Client: Which surface of human RPUSD3, a mitochondrial mRNA pseudouridine synthase, does this nanobody cover?

The target: LGVRPVPEDAGFGTEARHQRQPRGSCQRSGPLGDQPFAGLLPKNLSREELVDALRAAVVDRKGPLVTLNKPQGLPVTGKPGELTLFSVLPELSQSLGLREQELQVVRASGKESSGLVLLSSCPQTASRLQKYFTHARRAQRPTATYCAVTDGIPAASEGKIQAALKLEHIDGVNLTVPVKAPSRKDILEGVKKTLSHFRVVATGSGCALVQLQPLTVFSSQLQVHMVLQLCPVLGDHMYSARVGTVLGQRFLLPAENNKPQRQVLDEALLRRLHLTPSQAAQLPLHLHLHRLLLPGTRARDTPVELLAPLPPYFSRTLQCLGLRLQ

The starting binder: EVQLVESGGGLVKPGGSLRLSCAASGFTFSNYAAAWFRQAPGKEREFVSAISWSGSTYYAKSVKGRFTISRDNAKNSLYLQMNSLRAEDTAVYYCAATPGYEDFYDSFEYDYWGQGTLVTVSS

The two are predicted to dock like this:
Amino acid sequence: LGVRPVPEDAGFGTEARHQRQPRGSCQRSGPLGDQPFAGLLPKNLSREELVDALRAAVVDRKGPLVTLNKPQGLPVTGKPGELTLFSVLPELSQSLGLREQELQVVRASGKESSGLVLLSSCPQTASRLQKYFTHARRAQRPTATYCAVTDGIPAASEGKIQAALKLEHIDGVNLTVPVKAPSRKDILEGVKKTLSHFRVVATGSGCALVQLQPLTVFSSQLQVHMVLQLCPVLGDHMYSARVGTVLGQRFLLPAENNKPQRQVLDEALLRRLHLTPSQAAQLPLHLHLHRLLLPGTRARDTPVELLAPLPPYFSRTLQCLGLRLQ
Amino acid sequence: EVQLVESGGGLVKPGGSLRLSCAASGFTFSNYAAAWFRQAPGKEREFVSAISWSGSTYYAKSVKGRFTISRDNAKNSLYLQMNSLRAEDTAVYYCAATPGYEDFYDSFEYDYWGQGTLVTVSS
Repeated sequence: LGVRPVPEDAGFGTEARHQRQPRGSCQRSGPLGDQPFAGLLPKNLSREELVDALRAAVVDRKGPLVTLNKPQGLPVTGKPGELTLFSVLPELSQSLGLREQELQVVRASGKESSGLVLLSSCPQTASRLQKYFTHARRAQRPTATYCAVTDGIPAASEGKIQAALKLEHIDGVNLTVPVKAPSRKDILEGVKKTLSHFRVVATGSGCALVQLQPLTVFSSQLQVHMVLQLCPVLGDHMYSARVGTVLGQRFLLPAENNKPQRQVLDEALLRRLHLTPSQAAQLPLHLHLHRLLLPGTRARDTPVELLAPLPPYFSRTLQCLGLRLQ
Repeated sequence: EVQLVESGGGLVKPGGSLRLSCAASGFTFSNYAAAWFRQAPGKEREFVSAISWSGSTYYAKSVKGRFTISRDNAKNSLYLQMNSLRAEDTAVYYCAATPGYEDFYDSFEYDYWGQGTLVTVSS
């Protein structure tokens, strides 16, 4: 196959066996039946607590660049007054000793995902990297690799997912909807063609560990791309209901008739994950921006690789399902 | 034909105010996030402010508290009220729009751009 991606570097095994974070992993996993997985950001954080958490989430600092491992569920942007990464950048900058230099977002994972965020205290560096990422995407040269756990195994071990997507505003919620055979009018109404590459790294228990490399930018594109493969991302409570099952066969349901619902996992999968249905309804999204490639300092330098460790709940899921990063 | 047309630029003294407007046509503006970017001579284009299709607003630190972005979807228009202007605000200001929603701070991801309107702040 002419589009086989190169396997990831060996460093991922180290993250997968990173120390057990949840103290109750054998006893306290779901101690009250409804408790979320360990390592998630508390819902009621104060502004000061959020800044402290983000400071602790710094995984690298090189020159003007600051790299975070963003916790799942933290929005990058949001409504005025909402605690978001963007809203606390001034306090984070001050906490990191960059008082007179503003941090700006160069690249980030979305609200529901976890993983790498690249910040810069230098506007010129931020602009150069943003240009680099855009040129790479337009040249179909991926620079970002997400890891996901999917409910279901894609039919192909690797490939491309291309879809025209549109944002629909329904009852105050933005929903990403695929558009089949978009017309010129559709494009002017905000439909955008999207593209990602995927590679199945491991399979087990009816699930897959998948690497996803987006080549376009659109809200929730990777979640919807995996729904279109009939393999929703684990913990996808926005789009997973668009995949129906009849007589063991999966099919797509119309997006307009299948609004967000908590993901439903079959009984065998619940047993493998050691989850009750109530706990499964609280699963965090298993979508993690694991790797970014940056340009070297000079044209002939090798690319610099940034890595973010998998979150504890992600590693637990891999262990339960017998999946490994290679 | 898709167009974004900025207006309202000009010369103003430090501490003064200007209101920029951007008229959108040829596409469904209400379905897009919109933003203002600026570029001073010899410098990279930089983010100033953005507003989502639902009205959520975002500002660069250098302008927060002084600039206010707003939109009027019925008039297909985007606005930037600029108060307490400083010499460093001197730049060409650009209106931009993207259906991509979540990366509105990244100028290279915007689909549609205006021609720019010059703002000069000098005594």

Consultant: A broad patch of helices, strands and loops. CDR1 lies against target Ile187 to Gly190, CDR2 meets the target loop around Gly78, and CDR3 reaches target Val217, Ser219 and the helix carrying Gln130 and Arg137. Every structure and outcome here is a computed prediction, with nothing measured in a lab. Numbering is sequential along each chain, without an antibody scheme.

Client: Start with binder Tyr32 to Leu, Ser56 to Gln and Tyr58 to His. On the target, Tyr32 hydrogen-bonds to the Ile187 and Leu188 backbone, Ser56 touches Lys79, and Tyr58 covers Thr77, Gly78 and Phe86.

Consultant: This variant is predicted to bind far more weakly. No reliable pose emerges; plausibly, removing both tyrosines loosens two separate anchors.

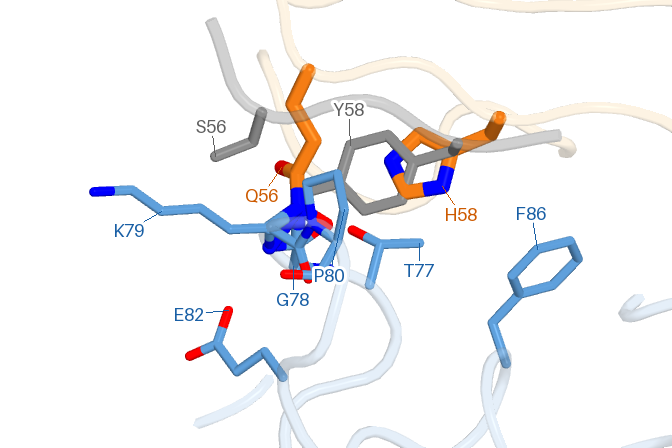
Ser56 to Gln and Tyr58 to His near target Gly78, Lys79 and Phe86, with old side chains gray, new ones orange and target residues blue. Here and below, any dashes link polar atoms that lie close in one sampled model; only those that persist from model to model count as bonds in the text.

Client: What about Trp53 to Asn, Asp103 to Val and Glu109 to Gly? The first two graze target Asn174 and Val217, respectively; Glu109 bonds to target Thr134 and Arg137.

Consultant: It is much less likely to bind, by the model, and again cannot be placed reliably. Losing the Arg137 salt bridge may contribute, but no substitution is isolated.

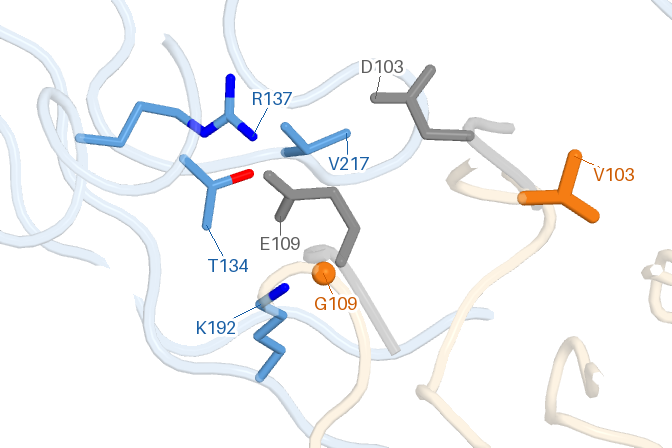
Glu109 to Gly and Asp103 to Val near target Thr134, Arg137 and Val217.

Client: And Thr98 to Glu, Asp106 to Ser and Phe108 to Asp, in CDR3? Thr98 has no stable partner, Asp106 touches target Gln130, and Phe108 rests on target Gln130, Lys131 and Thr134.

Consultant: That is predicted to be neutral, so the starting design remains the incumbent, the best so far. The binder shifts, Glu98 pairs with target Lys192, Ser106 makes little contact, and Asp108 reaches target Arg138. Gains and losses may cancel.

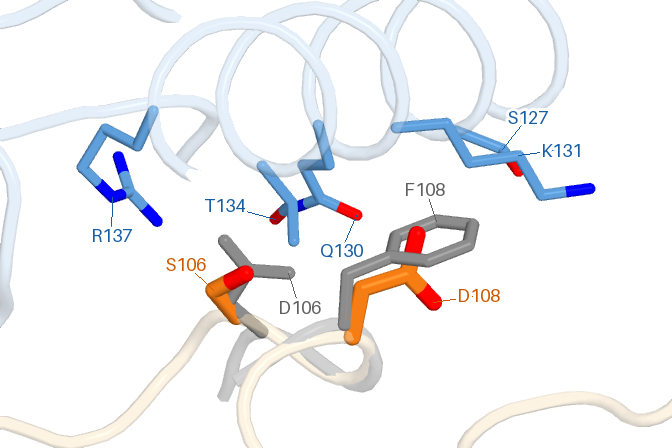
Phe108 to Asp and Asp106 to Ser beside target Gln130, Lys131 and Thr134.

Client: Next, Tyr58 to His and Phe108 to His, the rings on the target's Gly78 loop and Gln130 helix?

Consultant: The pair is probably deleterious, by the model. His108 keeps the helix contacts, while His58 holds target Gly78 but loses Thr77 and Phe86, suggesting its smaller ring covers too little.

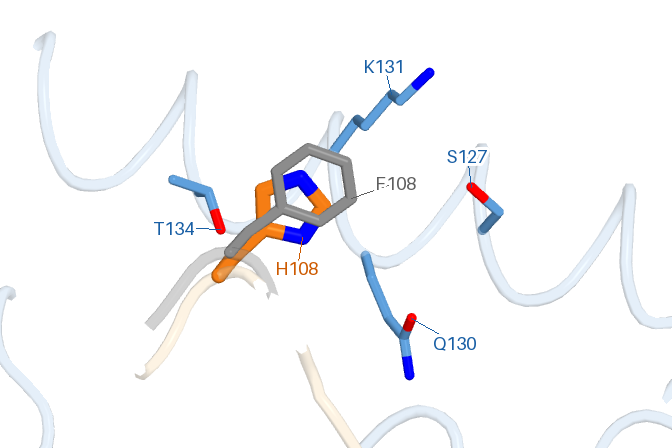
Phe108 to His beside target Gln130, Lys131 and Thr134.

Client: How about Thr98 to Glu, Asp106 to Glu and Phe108 to His? Again, Thr98 is unengaged and the other two meet target Gln130.

Consultant: This variant is predicted to bind far more tightly and becomes the incumbent. In a shifted pose, Glu106 forms salt bridges with target Arg107 and Arg137, His108 moves onto target Val217, and Glu98 grazes target Lys192. Binder Glu44 also pairs with target Lys131. Better charge matching on this basic surface is a plausible reason, though the credit belongs to the set.

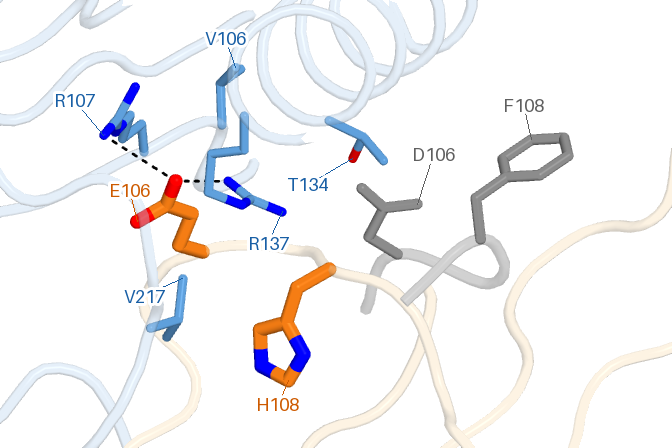
Asp106 to Glu and Phe108 to His near target Arg107, Arg137 and Val217, with the old binder overlaid on the new pose.

Client: On that design, Thr57 to Tyr? This CDR2 residue bonds backbone to backbone with target Gly78.

Consultant: Predicted binding is about unchanged, and the substitution is dropped. Tyrosine keeps the bond and adds packing against target Gly78, Lys79 and Pro80, so the side chain apparently matters little.

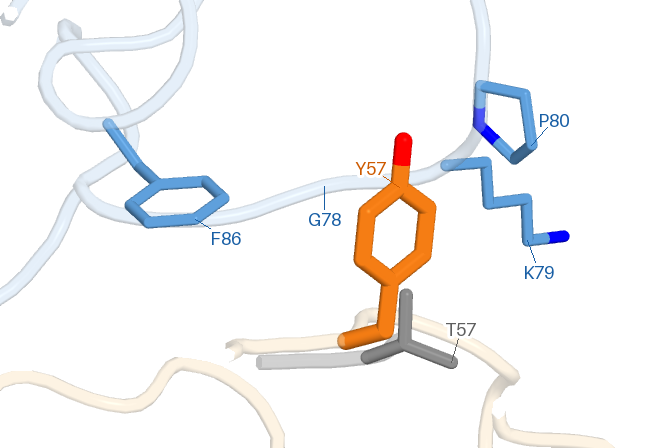
Thr57 to Tyr beside target Gly78, Lys79 and Pro80.

Client: And reverting His108 to Phe, where histidine touches target Val217?

Consultant: It is predicted to be neutral, so histidine stays. Phenylalanine leans on target Gln130 instead. Either ring seems acceptable, which suggests histidine is not the source of the earlier gain.

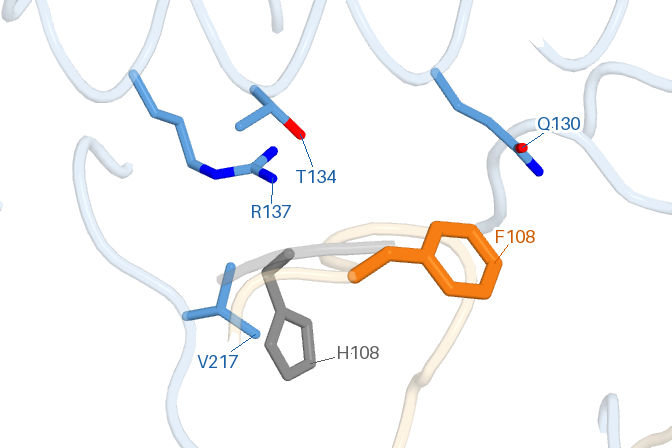
His108 to Phe near target Gln130 and Val217.

Client: What about Tyr101 to Leu in CDR3? The tyrosine only brushes target Leu167 and Ser219.

Consultant: The variant is predicted to bind more weakly. Leucine settles against target Val217, but the pose moves and binder Phe27 and Tyr32 lose contacts with target Leu188. In this background, the cost may come from disturbing CDR1.

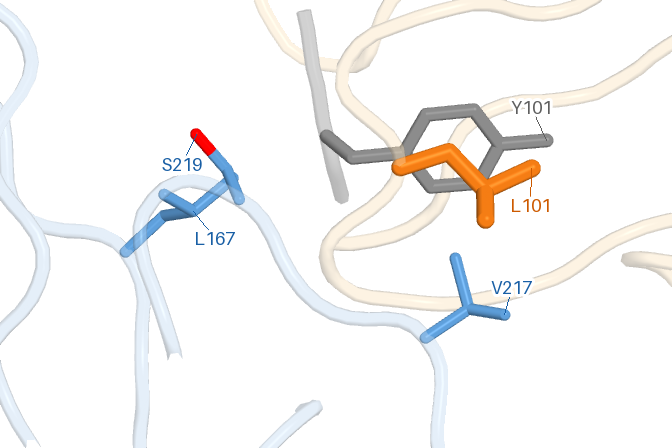
Tyr101 to Leu among target Leu167, Val217 and Ser219.

Client: Then Asp103 to Glu? The aspartate hydrogen-bonds to target Val76 and Thr77.

Consultant: The model finds it about as likely to bind, and the incumbent stands. Glutamate keeps the bonds to their backbone and also reaches target Lys111. Either acid can apparently serve this loop.

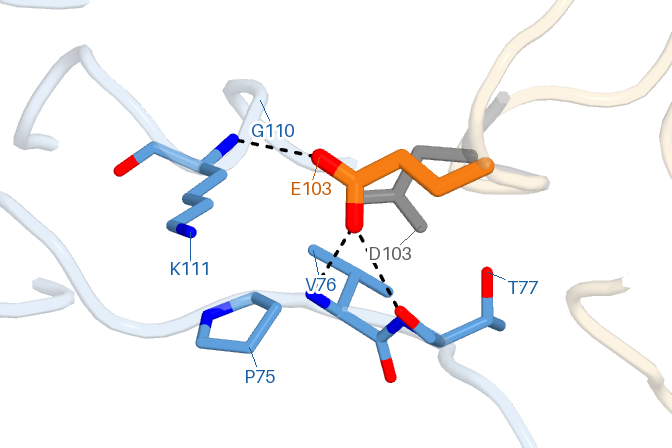
Asp103 to Glu near target Val76, Thr77 and Lys111.

Client: And Lys61 to Arg, a framework residue lying against the target's Glu102?

Consultant: It is predicted to be slightly beneficial and is carried forward. Arginine hydrogen-bonds to the backbone of target Glu102 and Ser121 and touches Pro123, probably because its broad guanidinium group offers more donors.

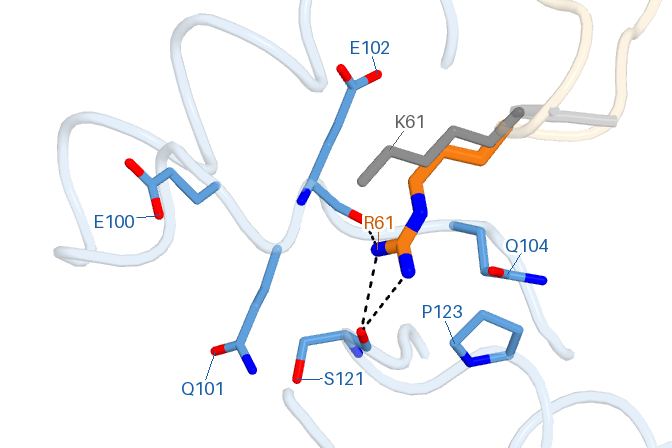
Lys61 to Arg near target Glu102, Ser121 and Pro123.

Client: Now Ser54 to Tyr, Tyr101 to Leu and Glu106 to Asp? Ser54 skims target Lys79 and Asn174, Tyr101 skims target Leu167 and Ser219, and Glu106 bridges target Arg107 and Arg137.

Consultant: Together they are predicted to be neutral and are not kept. The binder repositions, with Tyr54 against target Asn174, Leu101 grazing target Val217, and Asp106 leaving the arginines for target Gln130. Either the new contacts compensate or those salt bridges are dispensable.

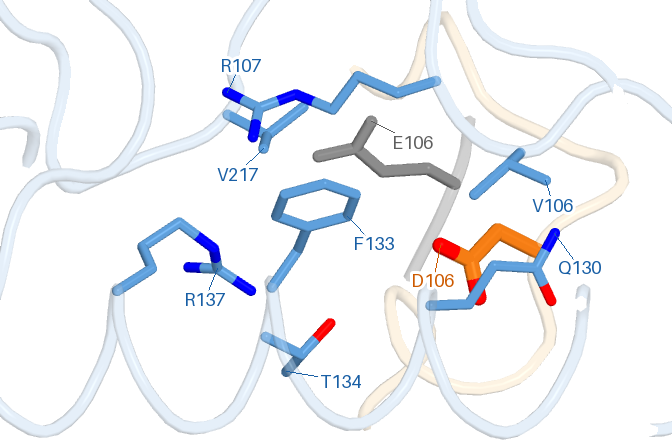
Glu106 to Asp near target Arg107, Gln130 and Arg137.

Client: What of Ala34 to Met, Arg61 to Asp and Glu106 to Asp? Ala34 has no lasting target contact, Arg61 holds target Glu102 and Ser121, and Glu106 holds the arginines.

Consultant: This variant is predicted to bind far more weakly. Met34 remains unengaged, Asp61 loses the backbone bonds, Asp106 moves to target Gln130, and the altered pose breaks binder Tyr32's hydrogen bonds. Since Asp106 is tolerated in the previous variant, I suspect the charge reversal near target Glu102, though a bulkier Met34 could also distort the binder.

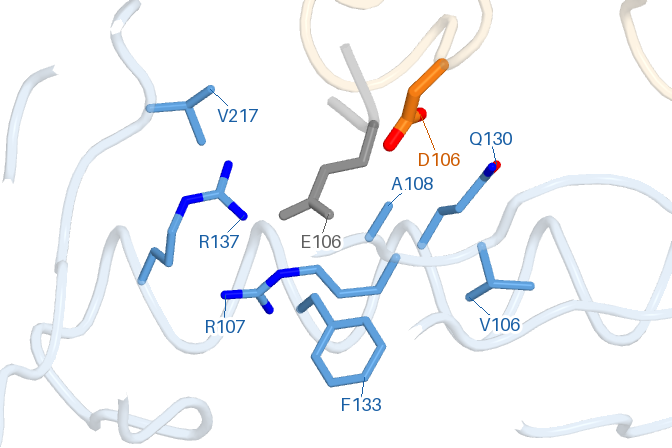
Glu106 to Asp with target Arg107, Gln130, Phe133 and Arg137.

Client: And Ser54 to Thr, Ser56 to Asp, Glu102 to Asp and Glu106 to Asp? Ser54 skims target Lys79 and Asn174, Ser56 touches target Thr77 and Gly78, binder Glu102 meets target Leu167 and Ser219, and Glu106 has its salt bridges.

Consultant: By the model, it is slightly more likely to bind, making it the incumbent. As the pose shifts, Thr54 stays peripheral, Asp56 meets target Pro80, Asp102 hydrogen-bonds to target Thr77 and Ser219, and Asp106 rests on target Gln130. The new bonds may offset the lost bridges, but individual shares are unknown.

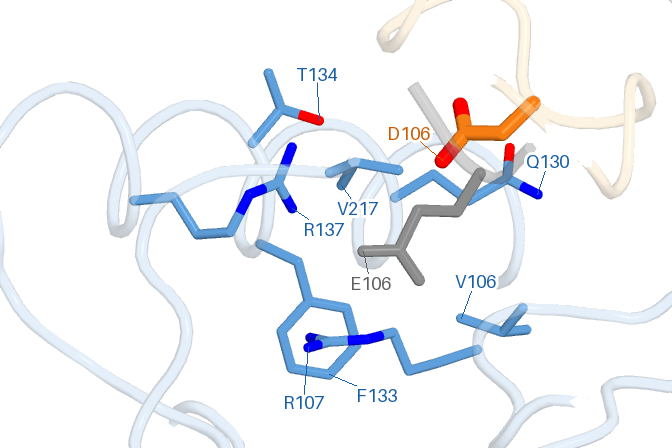
Glu106 to Asp among target Arg107, Gln130, Arg137 and Val217.

Client: In CDR2, Trp53 to Ser, Thr57 to Leu and Tyr58 to Leu? Trp53 now covers target Leu167, Glu168, His169 and Asn174, Thr57 brushes target Pro80, and Tyr58 lies on target Thr77 and Gly78.

Consultant: The set is predicted to be deleterious. Leu57 bonds to the target Gly78 backbone and Leu58 touches target Thr77 and Phe86, but Ser53 scarcely reaches the tryptophan's patch. Lost aromatic surface is a likely cause.

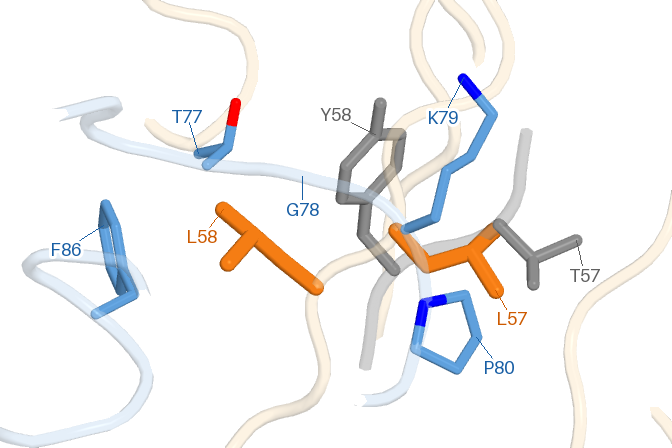
Tyr58 to Leu and Thr57 to Leu near target Thr77, Gly78, Pro80 and Phe86.

Client: How about Asn31 to Arg, Thr54 to Glu, Tyr101 to Leu, Asp103 to Glu and Ser107 to Ala? Asn31 bonds to the target Glu189 backbone, and Tyr101 touches target Val217. Thr54 grazes target His169 and Asn174, Asp103 grazes target Val76 and Thr77, and Ser107 has no stable partner.

Consultant: This variant is predicted to bind slightly more tightly, and all five are kept. Arg31 forms a salt bridge with target Glu168, Glu54 hydrogen-bonds to target His169 and Asn174, and Glu103 bonds to target Thr77. Leu101 and Ala107 make little or no contact. The longer polar side chains may span gaps that shorter ones leave open.

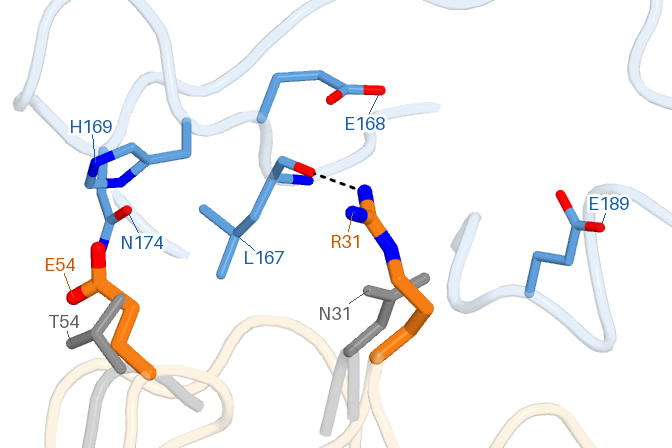
Asn31 to Arg and Thr54 to Glu near target Glu168, His169, Asn174 and Glu189.

Client: And Glu54 to Ser with Tyr110 to Phe? Glu54 has those bonds to target His169 and Asn174; Tyr110 has no consistent target contact.

Consultant: The pair is less likely to bind, by the model. Ser54 still bonds to target Asn174 but loses His169, and Phe110 stays unengaged. Shorter reach may explain it, although an indirect effect of Phe110 is possible.

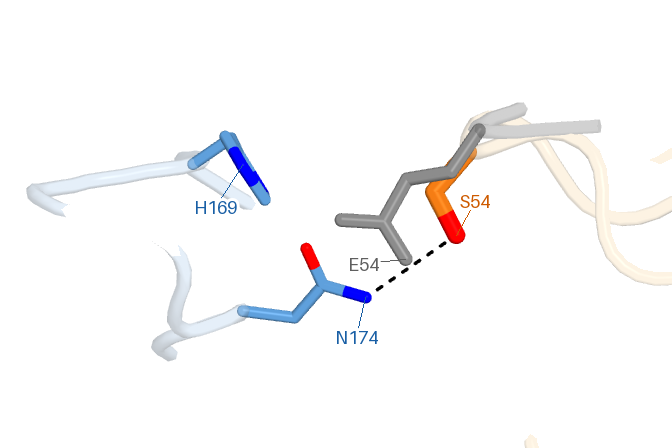
Glu54 to Ser beside target His169 and Asn174.

Client: Which design comes out best overall?

Consultant: The incumbent with Arg31 and Glu54, predicted to bind far more tightly than the start, with a confidently modelled interface. It also carries Asp56, Arg61, Glu98, Leu101, Asp102, Glu103, Ala107 and His108.

Its sequence: EVQLVESGGGLVKPGGSLRLSCAASGFTFSRYAAAWFRQAPGKEREFVSAISWEGDTYYARSVKGRFTISRDNAKNSLYLQMNSLRAEDTAVYYCAAEPGLDEFYDAHEYDYWGQGTLVTVSS

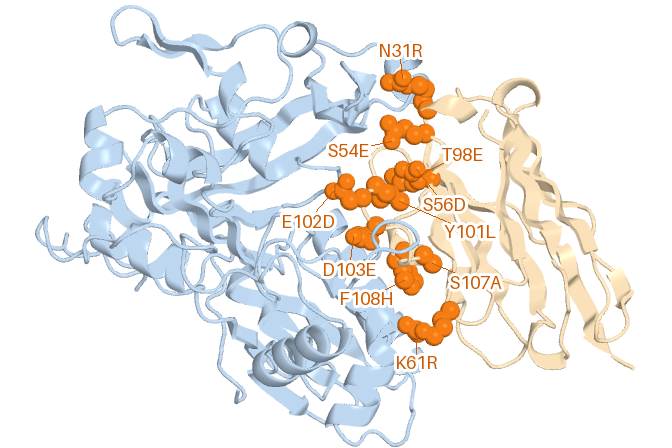
The final complex, with the target pale blue, the binder pale orange and side chains that differ from the start as orange spheres.

Client: So what does this target want from a binder?

Consultant: The predictions favor aromatic anchors: binder Phe27 and Tyr32 on target Leu188, Trp53 over target Leu167 to His169, and Tyr58 on target Thr77 and Gly78. They also favor an acidic CDR3, with Glu98 and Asp111 pairing with target Lys192 and Arg138, and Asp102 and Glu103 bonding to target Ser219 and Thr77. Long polar side chains at binder positions 31 and 54 seem to suit the patch around target Glu168, although only Arg61 shows a gain in isolation, and a slight one.

There is latitude at binder position 57, either acid can serve at 103 and 106, and histidine or phenylalanine at 108. The predictions argue against Leu101 on its own and, judging from combined substitutions, against shrinking the aromatic anchors, putting an acid at 61 or removing the Glu109 side chain.